Target sequence (DUF3906 family protein from Alicyclobacillaceae): MFLYRLEASGQGFPPLSVIVLAESDEQAFLHAQAQIERDFLGSIAIQEFVLVQKKPVVAGQAYTVEKRLDQEEG

Starting binder sequence (a 122-residue nanobody): QVQLQESGGGSVQPGGSLTLSCAASGYTSNIYIMGWFRQAPGKENEGVAAIGIETGSTTYADSVKGRFTISRDNAKDTVYLRMNSLKPEDTAIYYCASLDRKSSPTSFRTYWGQGTQVTVSS

Backbone model:
């Protein structure tokens, strides 16, 4: 089990950090793709995923995620 | 630069079987992962299964474990979804997707097929 941090960009959604628990890169892809489609209505097209971090799940693990200053919180 | 073409969809009775195919063409040397997603009317998009093209590693949604099998051909440009013990809730449009490496080793782009309909009803 790993804690993934991905960055996704494309059309139909703002640039995102996606945090996902998964056993493999394949599972992380399925979960992250599906979660973005659930969170954003309309047509989306993911043009890029970046695998930023992947850590084994243990107590005390965390990620810092920078808030993007050029985005509006809605 | 990758085109994905699904085939094998159709209508079956509950308990029946179908095998979906997804053929990748164009610039296929960068494909990292291929997978299947499905969308039914009034339901959320759901990831169904995925396979690592180089490794053969597979993963499945809990809703299909033990019934569906994803596999790939020897040329690694076609994936299959063998669907057994089909249920009415499996009725959906099934989309093939690829996750392709870009110029950076950690950056990927997604390509989608046009979808194939699977209908499970008596």
């Amino acid at each position: 089990m790993f804690l993934y941090r991905l960055e996704a960009s494309g059309q139909g959604f703002p640039p995102l950090s996606v945090i996902v628990l998964a056993e493999s890169d394949e599972q992380a892809f399925l979960h992250a793709q599906a979660q973005i489609e659930r969170d954003f209505l309309g047509s989306i097209a993911i043009q890029e995923f970046v695998l930023v971090q992947k850590k084994p799940v243990v107590a005390g693990q965390a990620y810092t995620v920078e808030k993007r200053l050029d985005q509006e919180e809605g | 630069q990758v085109q994905l073409q699904e085939s094998g969809g159709g209508s079956v009775q509950p308990g029946g079987s179908l095998t979906l195919s997804c053929a990748a063409s164009g610039y296929t040397s960068n494909i990292y992962i291929m997978g299947w997603f499905r969308q039914a009317p009034g339901k959320e998009n759901e990831g169904v299964a995925a396979i690592g093209i180089e490794t053969g590693s597979t993963t499945y949604a809990d809703s299909v474990k033990g019934r569906f099998t994803i596999s790939r051909d020897n040329a690694k440009d076609t994936v299959y979804l063998r669907m057994n013990s089909l249920k009415p809730e499996d009725t959906a449009i099934y989309y093939c997707a690829s996750l392709d490496r870009k110029s950076s080793p950690t950056s990927f782009r997604t390509y989608w097929g046009q979808g194939t309909q699977v209908t499970v009803s008596s």

The site comprises a target helix, running from Asp25 to Arg38, and a strand from Ala45 to Leu51. In the starting complex, the binder's CDR1 and CDR2 loops meet the acidic start of the helix, framework residues lie farther along it, and CDR3 forms backbone hydrogen bonds with the strand. Residues are numbered sequentially along each chain, not by an antibody convention.

All structures and binding effects described here are computed rather than measured. Each mutant is made from, and compared with, the parent sequence, meaning the best design up to that point.

## Mutant 1: S57R

For S57R, in CDR2, the predicted outcome is a gain of affinity. Binder Ser57 only grazes target Glu26, whereas arginine rests against target Ser24 and Glu26 and forms a salt bridge with the latter. The long, positive side chain appears to suit this acidic end of the helix. The change is carried forward.

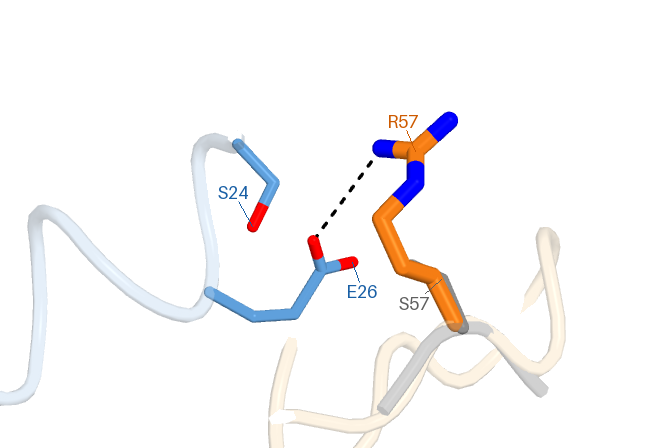
S57R beside target Ser24 and Glu26, with the old side chain in gray, the new one in orange and target residues in blue. Each close-up shows one of several predicted models, with close polar atoms joined by dashes; the text follows the consensus of the predictions, so the two can differ.

## Mutant 2: F108M

In the modelled complex, the CDR3 mutant F108M binds less favorably than the parent sequence. Methionine keeps the backbone hydrogen bond to target Phe49, but binder Thr106 loses its packing against target Leu51, and binder Thr110 its backbone bond to target Gln47. The aromatic ring may help hold this stretch of CDR3 along the strand, and Phe108 is retained.

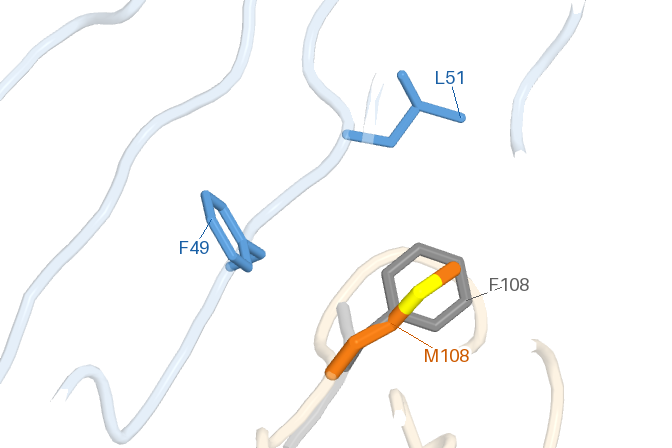
F108M with target Phe49 and Leu51.

## Mutant 3: T59E

Carrying T59E in CDR2, the binder is predicted to interact more weakly than the parent sequence. Like threonine, glutamate contacts target Glu26 and Gln27, and it adds packing and a hydrogen bond to target Ser24. The cost of placing a negative charge near Glu26 plausibly outweighs these additions. The change is dropped.

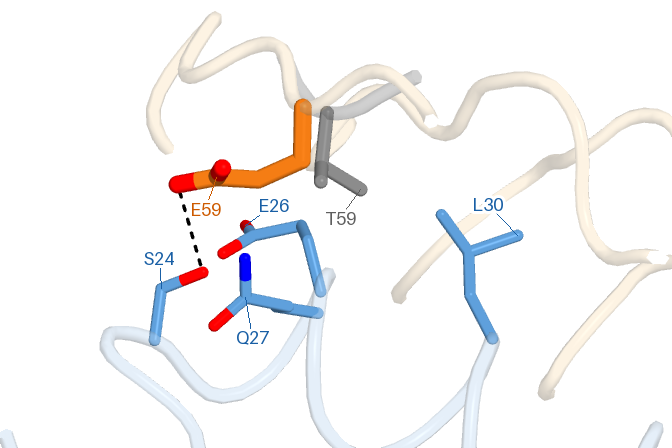
T59E among target Ser24, Glu26, Gln27 and Leu30.

## Mutant 4: R109K

For R109K, in CDR3, predicted affinity is about unchanged. Binder Arg109 forms a salt bridge with target Glu48, while lysine makes only glancing contact with that residue and target Gln47. The bridge therefore seems to contribute little, as is common for charge pairs that compete with water. The parent sequence stays as it is.

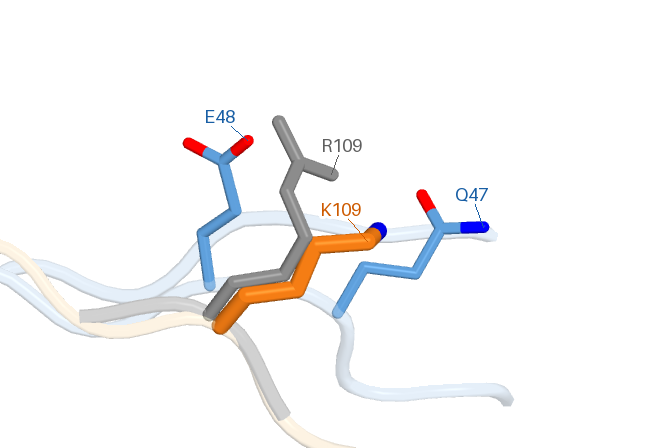
R109K next to target Gln47 and Glu48.

## Mutant 5: T110V

The CDR3 mutant T110V is computed to bind more favorably than the parent sequence. Valine gives up threonine's hydrogen bond to the backbone of target Ile46 but packs against Ile46 and Gln47, keeping both the backbone bond to Gln47 and the contact with target Phe49. Because the two side chains have similar shapes, the result suggests that this spot prefers a methyl group to a hydroxyl. Val110 joins the parent sequence.

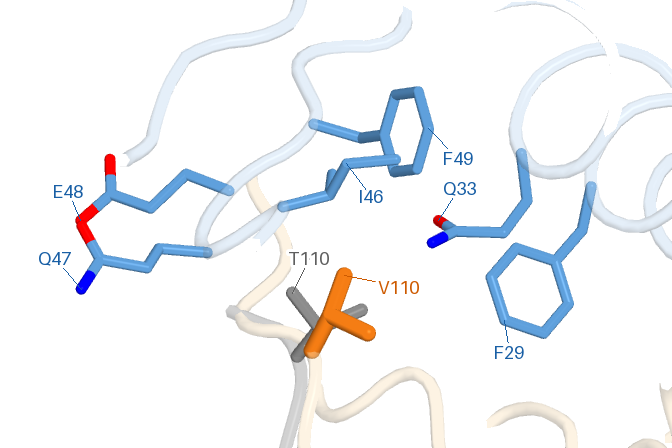
T110V with target Phe29, Gln33 and Ile46 through Phe49.

## Mutant 6: E54D, S103G and R109Q

With E54D in CDR2 and S103G and R109Q in CDR3, the predicted interaction is stronger than that of the parent sequence. Binder positions 54 and 103 have no persistent target contact before or after. Gln109 hydrogen-bonds to the backbone of target Gln47, which Arg109 only brushes in this parent.

Elsewhere, binder Ala97 and Val110 gain contact with target Phe29, and binder Trp112 with target Ala45. Binder Ile33 and Val110 lose packing against target Phe29 and Phe49, respectively, and binder Thr55 loses a hydrogen bond to target Glu26. No single change can be credited, and all three are carried forward.

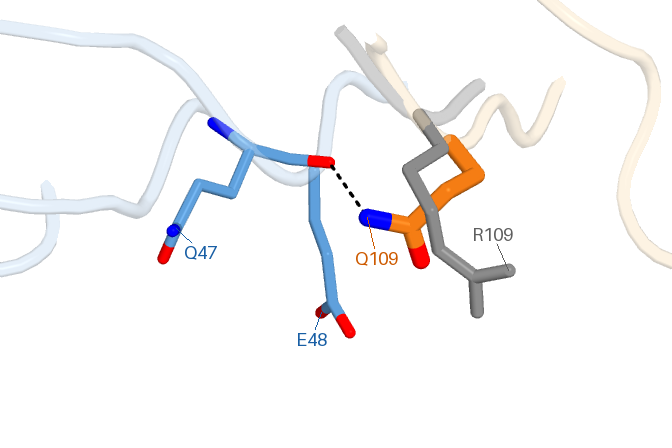
R109Q beside target Gln47 and Glu48.

## Mutant 7: R57S

For the reversion R57S, the prediction is a loss of affinity. Serine lacks arginine's salt bridge to target Glu26 and its packing at the start of the helix. Other contacts shift too, including the loss of a hydrogen bond from binder Asn45 to target Glu37. The result agrees with the forward change, and Arg57 stays.

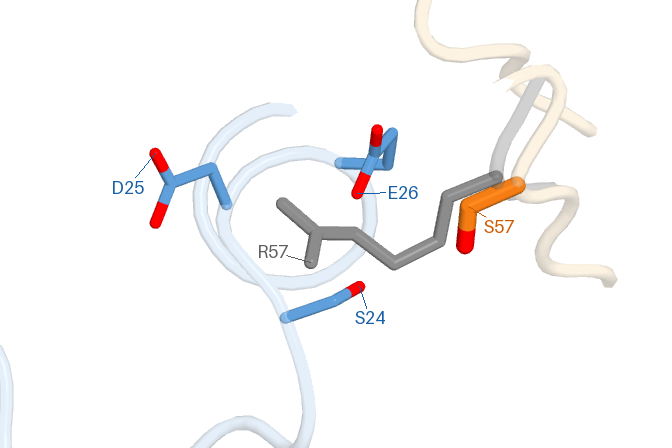
R57S with target Ser24, Asp25 and Glu26.

## Mutant 8: V110T

In the modelled complex, the reversion V110T binds far less favorably than the parent sequence. Threonine recovers its hydrogen bond to target Ile46 and touches Phe49, but forfeits valine's packing against target Phe29, Ile46 and Gln47. Binder Trp112 also loses its contact with target Ala45 and its own bond to the Ile46 backbone. Despite some contacts gained elsewhere, nonpolar packing again seems worth more than the hydroxyl, and Val110 is kept.

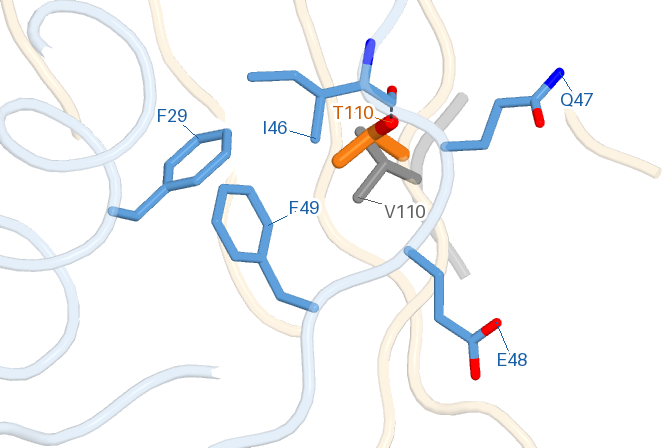
V110T against target Phe29 and Ile46 through Phe49.

## Mutant 9: G52Y

Carrying G52Y in CDR2, the binder is expected to interact far more weakly than the parent sequence. Binder Gly52 lies close enough to target Glu26 to hydrogen-bond through its backbone, which probably leaves no room for a ring. The mutant cannot be placed reliably on the target, so crowding remains an inference. Glycine is retained.

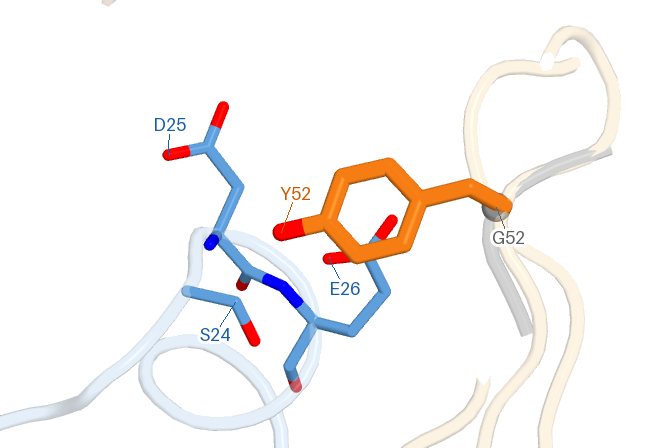
G52Y laid onto the parent's pose, near target Ser24, Asp25 and Glu26.

## Mutant 10: F108D

For F108D, the predicted outcome is a large loss of affinity. In this parent, binder Phe108 lies against target Phe49 and Leu51 as well as pairing with the Phe49 backbone. The mutant has no dependable bound structure, but a short, charged side chain is presumably a poor partner for these hydrophobic residues. The change is discarded.

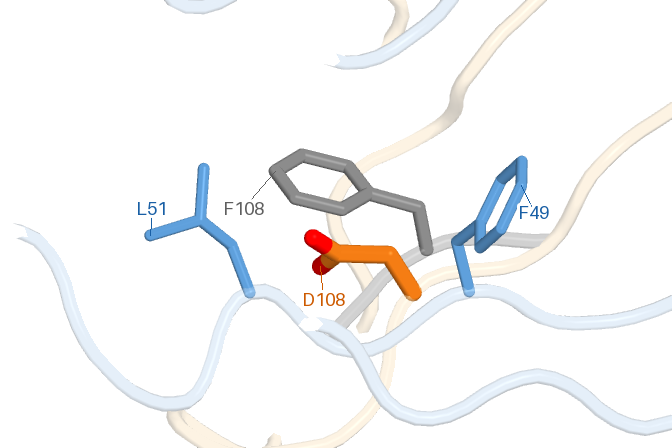
F108D with target Phe49 and Leu51.

## Mutant 11: T55S, R57S and V110H

The mutant combining T55S, R57S and V110H is modelled as binding far less favorably than the parent sequence. Binder position 55 remains marginal to target Glu26, while Ser57 loses the salt bridge to it. His110 keeps the backbone bond to target Gln47 and adds hydrogen bonds to target Gln33 and the Ile46 backbone, but binder Trp112 loses its contacts with Ala45 and Ile46. R57S is already unfavorable alone, so histidine's share is uncertain. None of the changes is kept.

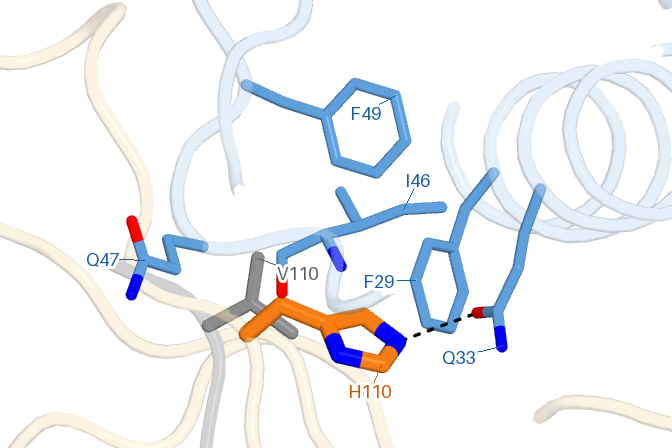
V110H among target Phe29, Gln33, Ile46, Gln47 and Phe49.

## Mutant 12: L99A

With L99A in CDR3, the computed interaction is stronger than that of the parent sequence. Leucine contacts target Phe29 and Phe49, whereas alanine reaches only Phe49. However, binder Ile33 regains its packing against Phe29, and binder Val110 against Phe49. The smaller side chain may let its neighbors settle around the two rings. Ala99 is carried forward.

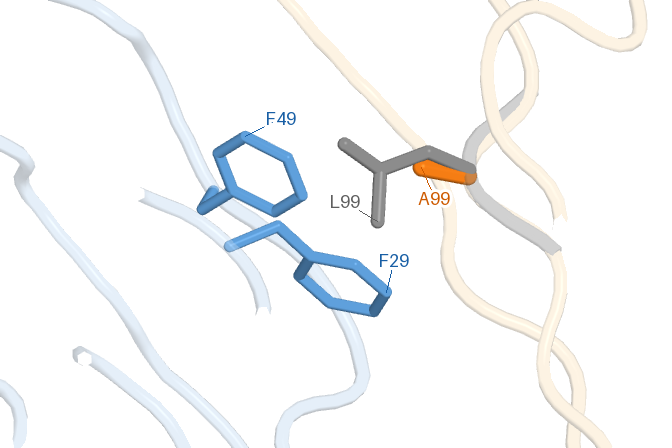
L99A beside target Phe29 and Phe49.

## Mutant 13: Y32F

For Y32F, in CDR1, a large loss of affinity is predicted. Binder Tyr32 rests against target Asp25 and hydrogen-bonds to it, while phenylalanine makes no lasting target contact. The residues differ only by a hydroxyl, so that group probably anchors the ring at the carboxylate. Tyr32 is retained.

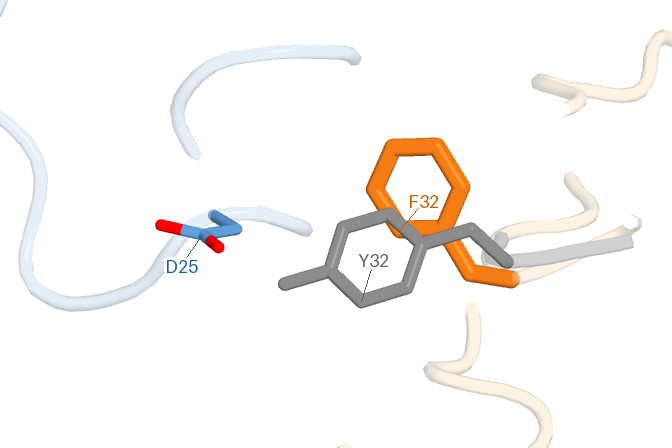
Y32F with target Asp25.

## Mutant 14: T59R

The T59R mutant is computed to bind far less favorably than the parent sequence. Threonine fits against target Glu26 and Gln27, but arginine yields no trustworthy placement from which to read contacts. Since glutamate is also unfavorable here, the position may need a compact, neutral residue despite the acid nearby. The change is dropped.

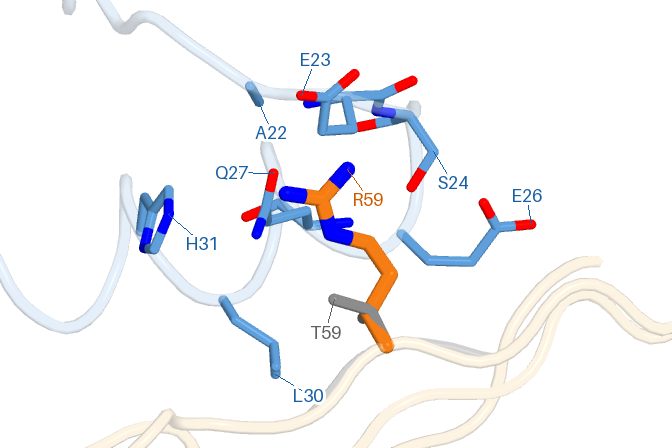
T59R laid onto the parent's pose, with nearby target residues including Ser24, Glu26, Gln27 and Leu30.

## Mutant 15: Y32F, R57S and V110R

Carrying Y32F, R57S and V110R, the binder has a far weaker predicted interaction than the parent sequence. The changes remove the groups that bond to target Asp25 and Glu26, and put a charge where valine meets target Phe29, Ile46 and Phe49. The resulting binding mode is uncertain. The first two changes are each unfavorable alone, so the effect of Arg110 cannot be separated. The parent sequence stands.

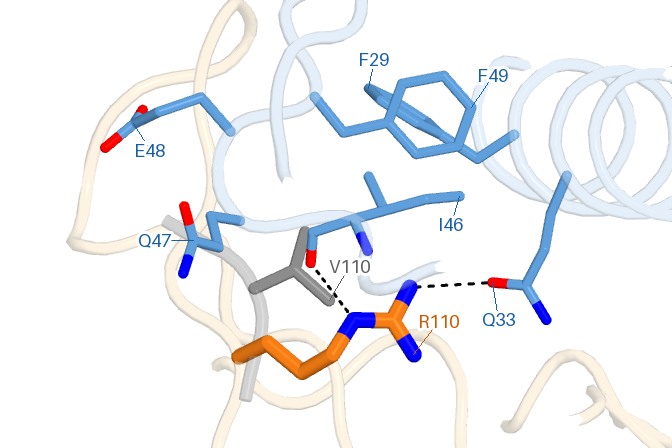
V110R with target Phe29, Gln33 and Ile46 through Phe49.

## Mutant 16: T59D

For T59D, the predicted outcome is a loss of affinity. Aspartate keeps threonine's contact with target Gln27 and hydrogen-bonds to target Ser24, but its charge sits close to Glu26, and binder Arg57 loses its salt bridge to that residue. Repulsion is a likely cause, suggesting that even a short charged side chain is a poor fit. Thr59 stays.

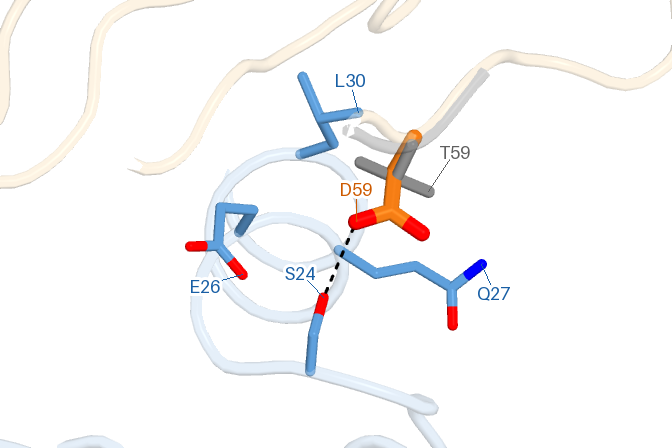
T59D among target Ser24, Glu26, Gln27 and Leu30.

## Mutant 17: I33T, G52W and F108N

The mutant with I33T, G52W and F108N, one change in each CDR, is predicted to bind far less favorably than the parent sequence. Binder Ile33 ordinarily covers target Asp25, Glu26 and Phe29, and Phe108 covers target Phe49 and Leu51. No reliable complex emerges for the mutant. Lost hydrophobic packing and added bulk at binder position 52 could both contribute, and the changes are discarded.

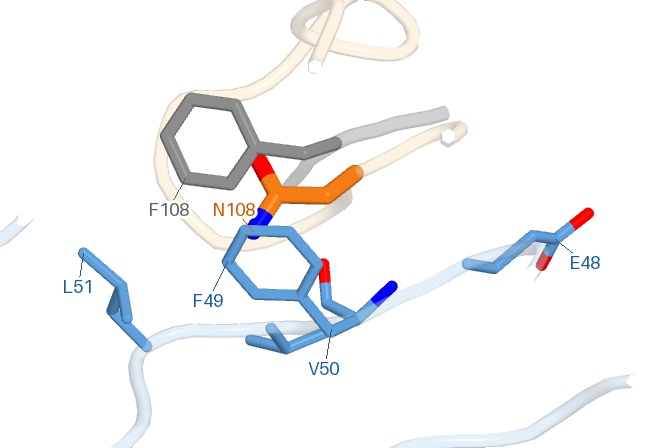
F108N laid onto the parent's pose, beside target Glu48 through Leu51.

## Mutant 18: I33L, A50P and F108V

With I33L, A50P and F108V, the expected interaction is far weaker than that of the parent sequence. The new residues are all nonpolar but differ in shape, and proline may distort the binder backbone where Ala50 meets target Leu30. The mutant's placement is too uncertain for contacts to explain the loss or single out a change. None is carried forward.

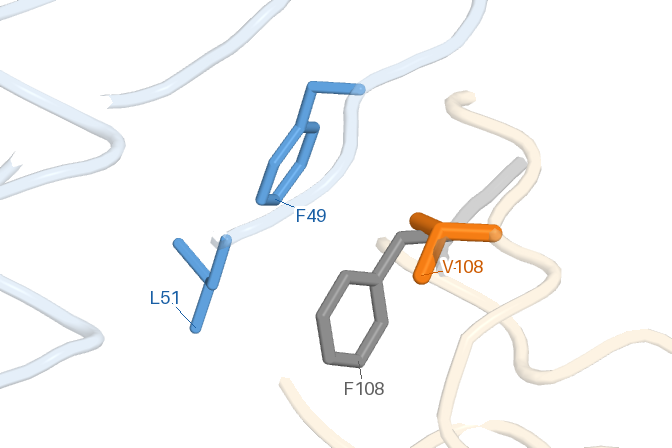
F108V laid onto the parent's pose, beside target Phe49 and Leu51.

## Final design and target preferences

The best design carries E54D, S57R, L99A, S103G, R109Q and T110V. It is predicted to bind far more favorably than the starting nanobody, and its interface is modelled with confidence.

Final binder sequence: QVQLQESGGGSVQPGGSLTLSCAASGYTSNIYIMGWFRQAPGKENEGVAAIGIDTGRTTYADSVKGRFTISRDNAKDTVYLRMNSLKPEDTAIYYCASADRKGSPTSFQVYWGQGTQVTVSS

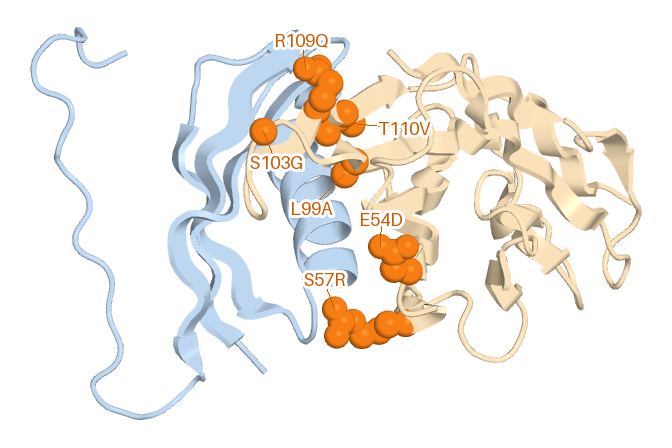
The final complex, with the target in pale blue, the binder in pale orange and side chains that differ from the start as orange spheres.

At the acidic start of the target helix, the predictions favor a hydrogen-bonding tyrosine at binder position 32 for target Asp25, and a long, positive arginine at 57 for target Glu26. Nearby, they favor glycine at binder position 52 and a small, neutral threonine at 59.

Along the target strand, they favor a CDR3 that pairs its backbone with Gln47, Phe49 and Leu51 and presents nonpolar side chains: aromatic Phe108, compact Val110 and small Ala99. A salt bridge from binder position 109 appears dispensable. Binder Ile33, Phe37, Glu44, Asn45, Ala50 and Trp112 also line the modelled interface, although none is tested alone.

The predictions argue against bulk at binder position 52, a charge of either sign at 59, a hydroxyl in place of a methyl at 110, and removal of the Tyr32 hydroxyl or the Phe108 ring.